# A nanobody interface with bacterial 2-C-methyl-D-erythritol 2,4-cyclodiphosphate synthase

The starting nanobody (VHH) sat across helices and adjoining loops of bacterial 2-C-methyl-D-erythritol 2,4-cyclodiphosphate synthase, using all three complementarity-determining regions (CDRs). All structures were modeled, and every statement about binding is a prediction drawn from those models rather than a measurement.

Target sequence: MIKVAIGQDSHRFEPEGSGKKLVLGGITIDGCPGLEGNSDADVVLHALTNAVSGITCVNILGEVADRMCREGITDSRAYLREALRHMKKEARILHVSISIEALRPKLSPHIERMRTSLAGLLGIEPGSIGITATTGEGLTEFGKGNGIFCTVILTADVPAE

Starting nanobody: QVQLQESGGGLVQAGGSLRLSCAASGRTIGIFVYGWFRQAPGKEREFVAAVDDIFGKTYNADSVKGRFTISRDNAKNTVSLQMNSLKPEDTAVYYCAATREDKLKLENVDYWGQGTQVTVSS

Folding the sequences together gives this model.
């Protein structure tokens, strides 16, 4: 059975000089402030985690992730793993489409690294992960450089119940 | 639905080296730890090494610590076991294993390979 789900997330940038690293799609990007949050605030992994929860109907971001974070687990790859734990053994992720709205950082130099990182986390080929970015013509707070917005569409083949 | 295929086994003299490889295919979603077990004739299957597929942390049994190194190549979807300073007591069938749990233990293995023979002669 083919199921499709969407996940979203957004985070505001830390103030200049905070020292927090920017992590997107499981990779660290230099030359840009990190994102606000109790975790590493990887907005791409958070949106992806929400998309997986859209397939499994088990919410991880919120109570579960907040508890993990209070216990010292701040790497968002752990939240994604928790969501993936609820996927049926016979399920397959077929394709992931990711849209990022941000003024900064410039994302094109990092897209291949992000695709490779996400493919490893999901157990799929990088060719099954599409990443696009836009500034939205500066019409939004994200396009004005105040944060990053990410939307993920995920297609899965899930065994019948 | 997940298939694990070992390769690289064989006969080697004591003190030598071998590199085992395990190719994973099929529906690998939600597999968190890959590793190796081994079984010598007349003995129970025992843990050798494991690697966390997401965080990259490795774990070795005490009997092989410092001699065996496990690694994961996500691009090739393979797990390798570099075995150095081999001893006759390392002679066993080596099995690739995978789990959907956070640690690889004999009781929680979800998928097994068919095994590859390693023989270390004196």
């Amino acid at each position: 059975m083919i199921k499709v789900a969407i996940g979203q997330d957004s985070h505001r940038f830390e103030p200049e000089g905070s020292g927090k690293k920017l992590v997107l799609g499981g990779i660290t990007i230099d030359g840009c402030p990190g994102l606000e949050g109790n975790s590493d605030a990887d907005v791409v992994l958070h949106a992806l985690t929400n998309a997986v929860s859209g397939i499994t109907c088990v919410n991880i971001l919120g109570e579960v992730a907040d508890r993990m974070c209070r216990e010292g687990i701040t790497d968002s790859r752990a939240y994604l793993r928790e969501a993936l734990r609820h996927m049926k053994k016979e399920a397959r992720i077929l394709h992931v489409s990711i849209s990022i709205e941000a003024l900064r950082p410039k994302l094109s130099p990092h897209i291949e690294r992000m695709r490779t990182s996400l493919a490893g986390l999901l157990g799929i080929e990088p060719g099954s992960i599409g990443i696009t970015a836009t500034t939205g013509e500066g019409l939004t707070e994200f396009g004005k450089g105040n944060g990053i917005f990410c939307t993920v569409i995920l297609t899965a083949d899930v065994p019948a119940e | 639905q997940v298939q694990l295929q070992e390769s690289g086994g064989g006969l080697v003299q004591a003190g030598g080296s071998l590199r085992l490889s395990c190719a994973a295919s099929g529906r690998t979603i939600g597999i968190f730890v890959y590793g190796w077990f081994r079984q010598a004739p007349g003995k129970e299957r025992e843990f050798v090494a494991a690697v966390d597929d997401i965080f990259g942390k490795t774990y070795n049994a005490d009997s092989v610590k410092g001699r065996f190194t496990i690694s994961r190549d996500n691009a090739k979807n393979t797990v390798s076991l570099q075995m150095n300073s081999l001893k006759p007591e390392d002679t066993a069938v080596y099995y690739c294993a995978a789990t959907r749990e956070d640690k690889l233990k004999l009781e929680n293995v979800d998928y097994w390979g068919q095994g590859t023979q390693v023989t270390v002669s004196s």

Numbering is sequential along each chain, not an antibody scheme. CDR1 lay against the target's hydrophobic Met87 and Ile93, CDR2 covered its helix around Arg77 and Arg81, and CDR3 reached its Arg85 and Lys89. Each design was made from, and compared with, the best so far, called the incumbent.

## The basic helix and neighboring hydrophobic patch

Design 1 changed binder phenylalanine 32 to serine, phenylalanine 55 to leucine and arginine 100 to lysine. On the target, the phenylalanines had covered the stretch from Asp75 to Arg85, and the arginine had hydrogen-bonded to the Met87 backbone. The design was predicted to bind far more weakly. No reliable pose emerged to show why.

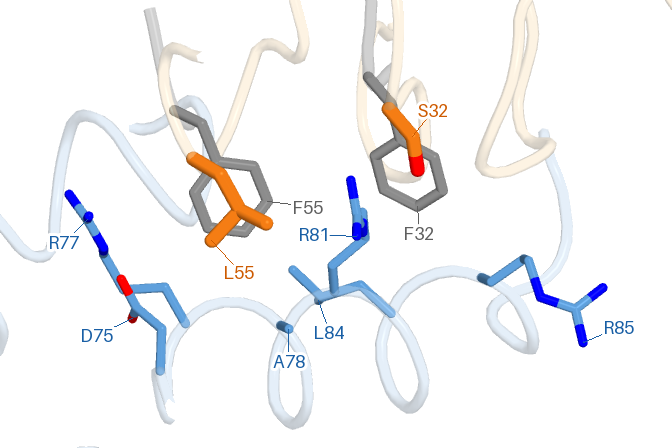
Phenylalanine 55 to leucine and phenylalanine 32 to serine, with old side chains gray, new ones orange and target residues, including Arg77, Arg81 and Arg85, blue. Dashes in these pictures mark polar contacts in a single prediction; the description keeps to bonds found in a majority of the models.

In design 2, binder isoleucine 29 went to methionine, isoleucine 54 to leucine and aspartate 102 to asparagine. Their respective target partners had been Met87 and Ile93; Arg77, Arg81 and Leu121; and Arg81 and Arg85. Predicted binding was essentially unchanged, so the incumbent stayed. Binder Met29 and Asn102 only grazed the target, while Leu54 lay against the helix. New contacts, including a salt bridge from binder Glu101 to target Arg85, may have offset the losses.

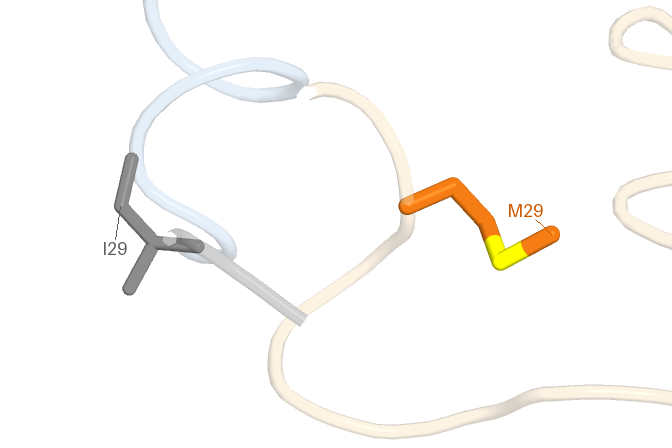
Isoleucine 29 to methionine, with the old binder superimposed on the new pose.

Design 3 converted binder arginine 27 to glutamate, isoleucine 54 to glutamine and phenylalanine 55 to tyrosine. The arginine had touched target Glu90 and Arg92, and both hydrophobic residues had rested on Arg77 and Arg81. This variant was predicted to bind much more weakly and could not be placed reliably. Any benefit from relieving charge repulsion near target Arg92 was apparently outweighed.

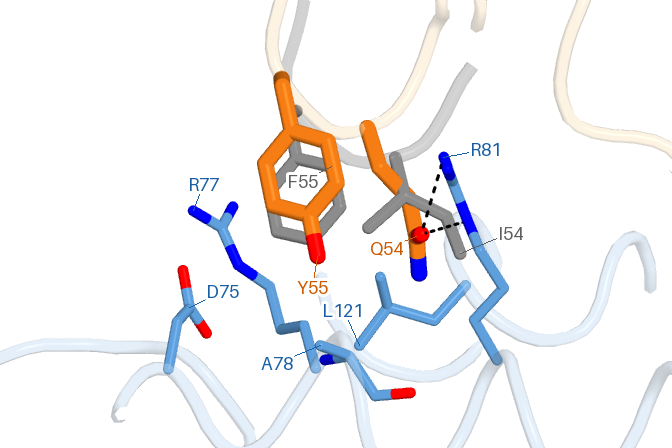
Isoleucine 54 to glutamine and phenylalanine 55 to tyrosine beside target Arg77, Arg81 and Leu121.

Design 4 took binder arginine 27 to lysine, isoleucine 29 to phenylalanine and arginine 100 to tryptophan. The arginines had bonded to the target backbone at Glu90 and Met87, and the isoleucine had contacted Met87 and Ile93. The result was predicted to bind far more weakly. Its pose was uncertain, though bulky rings might fit poorly here.

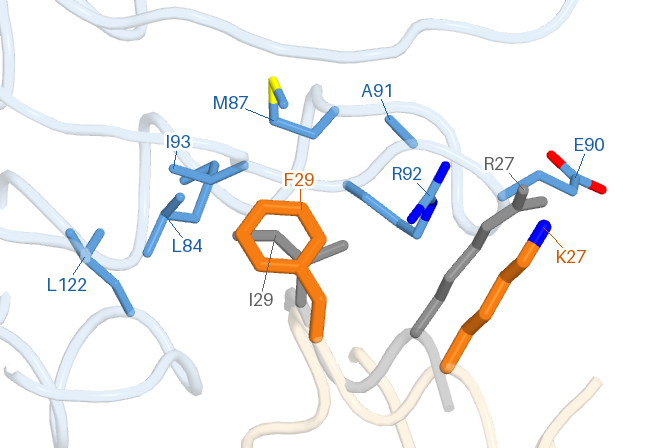
Isoleucine 29 to phenylalanine and arginine 27 to lysine near target Met87, Glu90, Arg92 and Ile93.

Binder isoleucine 29 to glutamate, aspartate 52 to valine and phenylalanine 55 to tyrosine made design 5. The originals had met the target's hydrophobic patch, salt-bridged its Arg81 and covered the start of its helix, respectively. Predicted to bind much more weakly, the design had no dependable pose. Burying a charge and removing a salt bridge were both plausible costs.

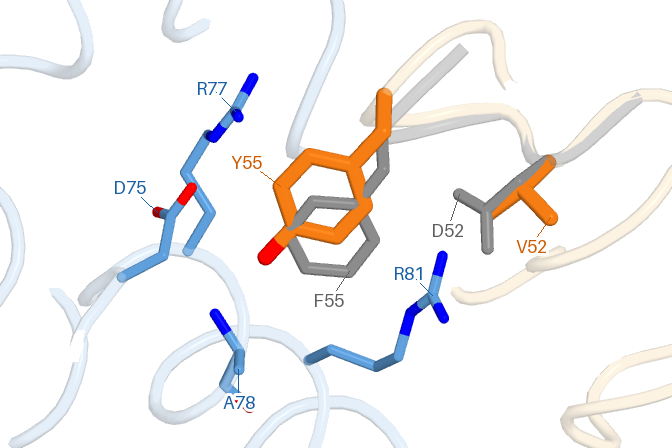
Phenylalanine 55 to tyrosine and aspartate 52 to valine, overlaid on the earlier pose near target Asp75 and Arg81.

Design 6 changed binder isoleucine 29 to threonine, isoleucine 54 to arginine and aspartate 110 to methionine. The isoleucines had packed around target Met87 and Arg77, whereas the aspartate had only brushed Lys89. It was predicted to bind far more weakly. Placement was unreliable, but the target's arginines may have repelled the new one.

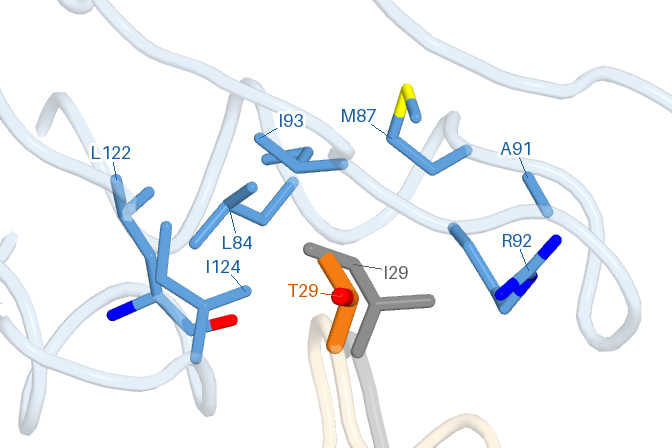
Isoleucine 29 to threonine, overlaid on the earlier pose among target Leu84, Met87 and Ile93.

## The target surface around Arg85 and Leu122

Design 7 combined binder isoleucine 29 to leucine, isoleucine 31 to threonine and glutamate 101 to aspartate. The first had contacted target Met87 and Ile93, the second had lacked a steady partner, and the third had scarcely reached Arg85. This design was predicted to bind more tightly and became the incumbent.

Binder Leu29 kept the hydrophobic contacts, Thr31 met target Leu121, and Asp101 salt-bridged target Arg85. Binder Gly30 and Arg100 gained hydrogen bonds to the target backbone at Leu122 and Leu84, respectively, while binder Phe32 left the helix and Asp102 lost its bridge to target Arg85. The loops seemingly settled more favorably, although no single substitution could be credited.

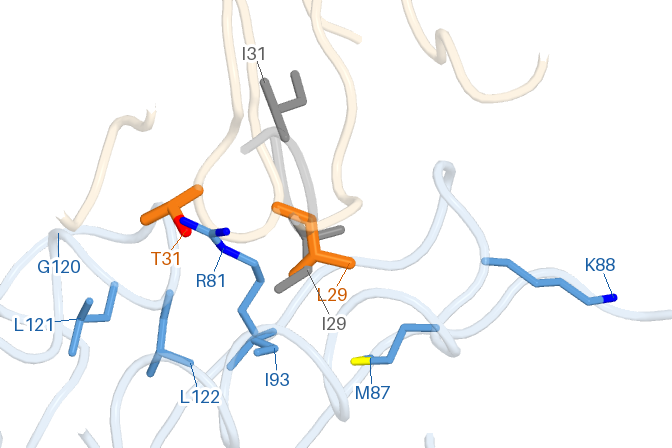
Isoleucine 29 to leucine and isoleucine 31 to threonine near target Met87, Ile93 and Leu121.

In design 8, binder phenylalanine 55 went to leucine, lysine 103 to valine and lysine 105 to arginine. Only the phenylalanine had made steady target contacts, with Asp75 and Ala78. The variant was predicted to bind much more weakly. Binder Leu55 retained only target Asp75, the other new residues stayed unengaged, and contacts with target Leu121 and Leu122 were lost elsewhere. The ring may have helped seat both CDR2 and CDR1.

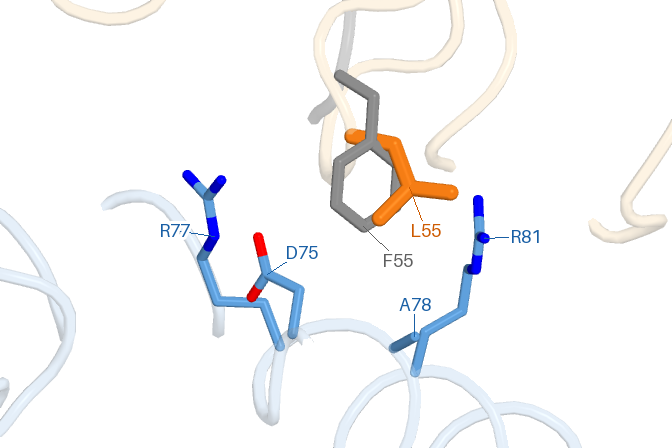
Phenylalanine 55 to leucine beside target Asp75, Arg77, Ala78 and Arg81.

Design 9 took binder glycine 30 to leucine, aspartate 52 to glutamate and aspartate 101 to glutamine. These had supplied the backbone bond to target Leu122 and salt bridges to Arg81 and Arg85. The combination was predicted to bind far more weakly. Without a trustworthy pose, added bulk and lost charge remained competing explanations.

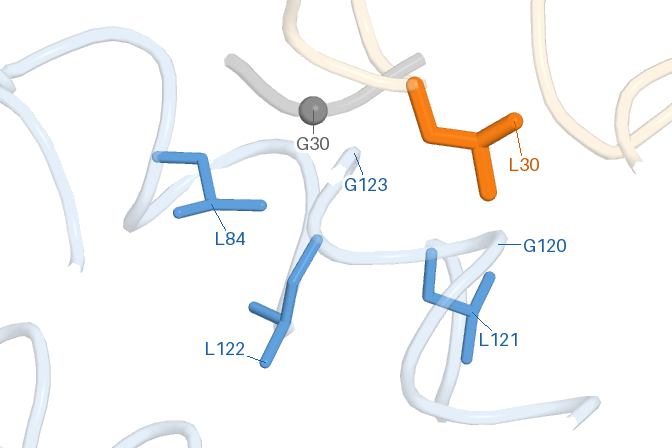
Glycine 30 to leucine near target Leu84, Leu121 and Leu122.

## The rim of the interface

Design 10 converted binder threonine 28 to isoleucine, phenylalanine 32 to leucine and aspartate 102 to serine. The threonine had skimmed target Leu122 and Gly123, the phenylalanine had no lasting contact, and the aspartate had grazed Arg81. Predicted to bind more tightly, this design replaced the incumbent. The new side chains remained just as peripheral, while binder Tyr111 gained packing against target Lys89. Direct contacts did not explain the gain, which may have been indirect.

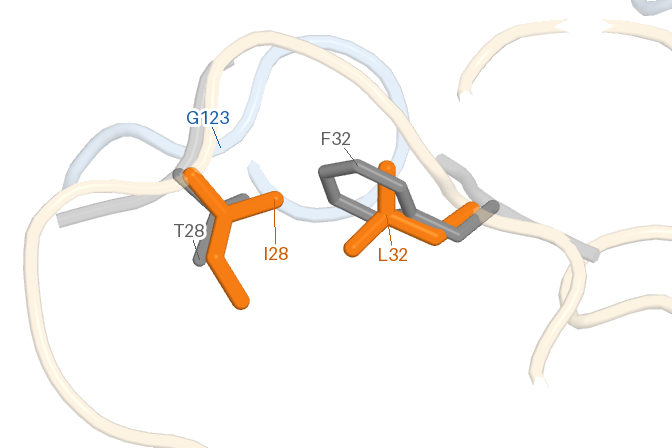
Threonine 28 to isoleucine and phenylalanine 32 to leucine, shown with target Gly123.

## The CDR1 patch and its flanks

Design 11 changed binder leucine 29 to alanine, glycine 30 to leucine and aspartate 52 to serine. They had engaged the target's hydrophobic patch, Leu122 backbone and Arg81, respectively. It was predicted to bind much more weakly. Binder Ala29 missed the patch, Leu30 bonded to target Gly120 instead, and Ser52 formed no salt bridge. CDR1 appeared to have shifted, and a new bridge from binder Arg27 to target Glu125 evidently did not compensate.

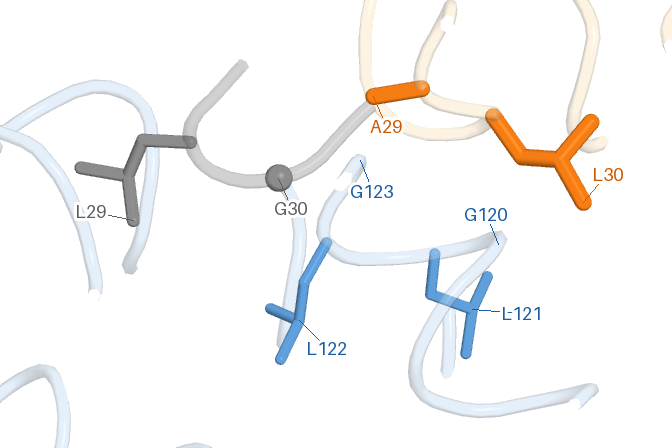
Leucine 29 to alanine and glycine 30 to leucine near target Gly120 through Gly123, with the old binder superimposed on the new pose.

Binder leucine 29 to tyrosine, arginine 100 to histidine and tyrosine 111 to leucine gave design 12. The leucine had occupied the patch, the arginine had bonded to the target backbone at Leu84, Arg85 and Met87, and the tyrosine had rested on Lys89. The design was predicted to bind far more weakly and lacked a reliable pose. Histidine was probably unable to reproduce arginine's hydrogen bonds.

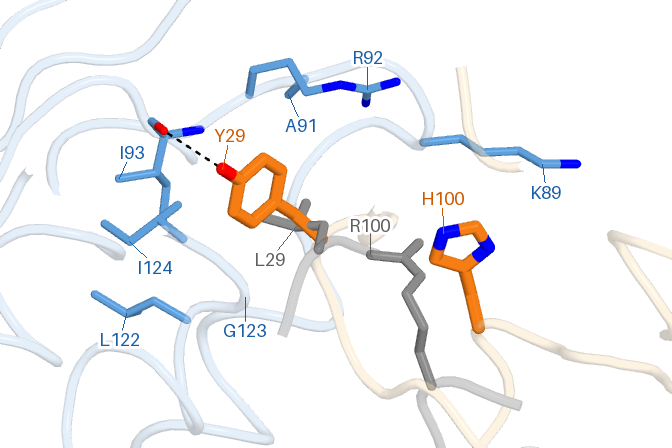
Leucine 29 to tyrosine and arginine 100 to histidine near target Lys89, Ile93 and Leu122.

In design 13, binder leucine 29 went to glycine, aspartate 52 to asparagine and isoleucine 54 to glutamine. Their target partners had included Ile93, Arg81 and Leu121, respectively. This variant was predicted to bind much more weakly. Its placement was unresolved, but losing nonpolar packing and a complementary charge could account for the result.

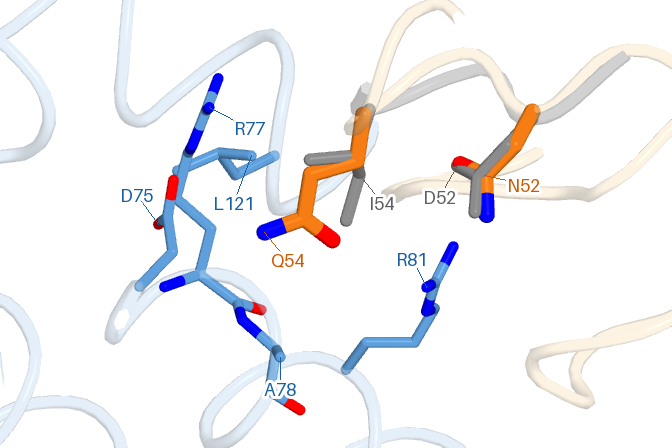
Isoleucine 54 to glutamine and aspartate 52 to asparagine, overlaid on the earlier pose near target Arg77, Arg81 and Leu121.

Design 14 took binder leucine 29 to alanine, threonine 31 to leucine and phenylalanine 55 to leucine. These had touched the target's hydrophobic patch, Leu121 and Asp75. It was predicted to bind far more weakly. Binder Leu31 packed broadly against target Arg77, Leu80, Arg81 and Leu121, but binder Ala29 disengaged, Leu55 moved to target Ile73, and binder Gly30 lost its backbone bond. Extra helix packing apparently could not replace those interactions.

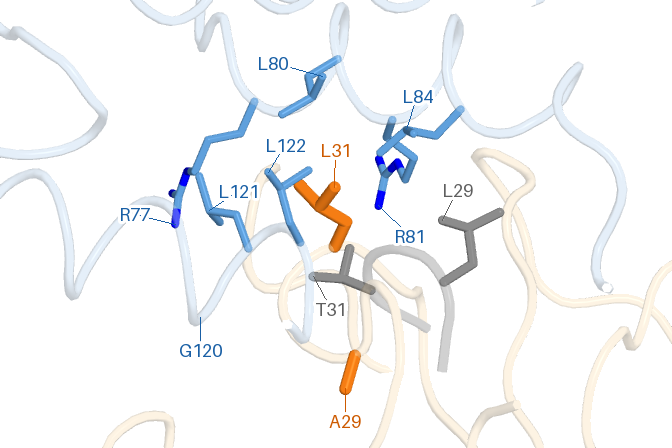
Threonine 31 to leucine and leucine 29 to alanine near target Leu80, Arg81 and Leu121.

Design 15 converted binder isoleucine 28 to histidine, glycine 30 to alanine and arginine 100 to glycine. The isoleucine had brushed target Leu122 and Gly123, and the other two had bonded to target backbone. The design was predicted to bind much more weakly, with no dependable pose. Removal of the arginine side chain was one plausible cause.

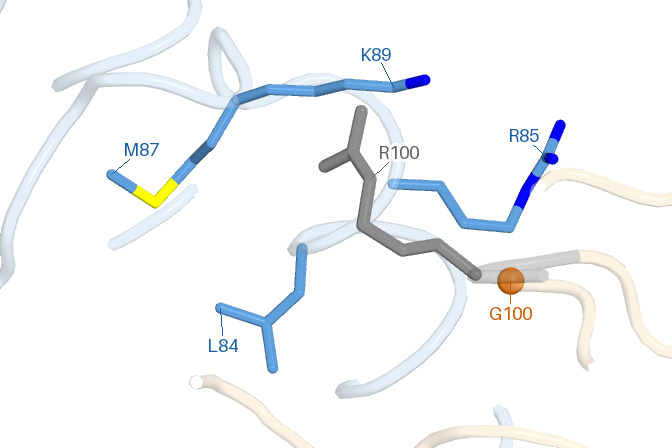
Arginine 100 to glycine beside target Leu84, Arg85, Met87 and Lys89.

## The whole interface

Design 10 was the best overall and was predicted to bind far more tightly than the start, with moderate confidence in its modeled interface. It carried Leu29, Thr31 and Asp101 from design 7, together with Ile28, Leu32 and Ser102.

Final nanobody: QVQLQESGGGLVQAGGSLRLSCAASGRILGTLVYGWFRQAPGKEREFVAAVDDIFGKTYNADSVKGRFTISRDNAKNTVSLQMNSLKPEDTAVYYCAATRDSKLKLENVDYWGQGTQVTVSS

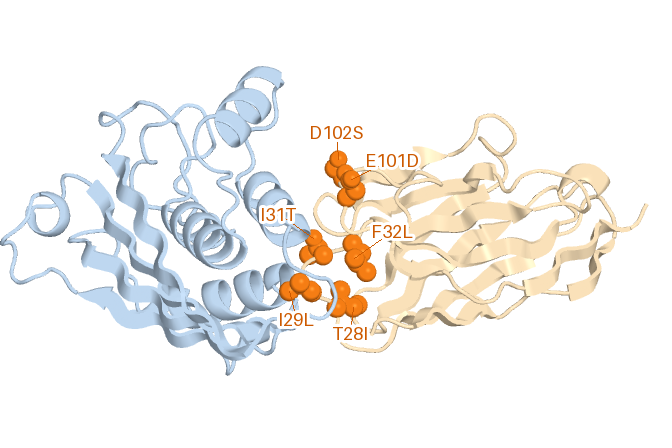
The final complex, with the target pale blue, the binder pale orange and side chains differing from the start as orange spheres.

Because substitutions always came in groups, preferences at single positions remained inferences. In CDR1, the predictions favored a medium-sized aliphatic residue at 29 against target Met87 and Ile93, glycine at 30 beside the target Leu122 backbone, and threonine at 31 on target Leu121. Along the basic helix, they favored aspartates at binder 52 and 101 opposite target Arg81 and Arg85, an aliphatic residue at 54 and phenylalanine at 55. Binder Arg100 supplied hydrogen bonds to target backbone, while binder Asp110 and Tyr111 engaged target Lys89.

Binder positions 28, 32 and 102 accepted change. The predictions disfavored designs with small, polar or aromatic residues at 29, polar residues at 54, or any tested replacement of binder Arg27, Gly30, Asp52, Phe55 or Arg100.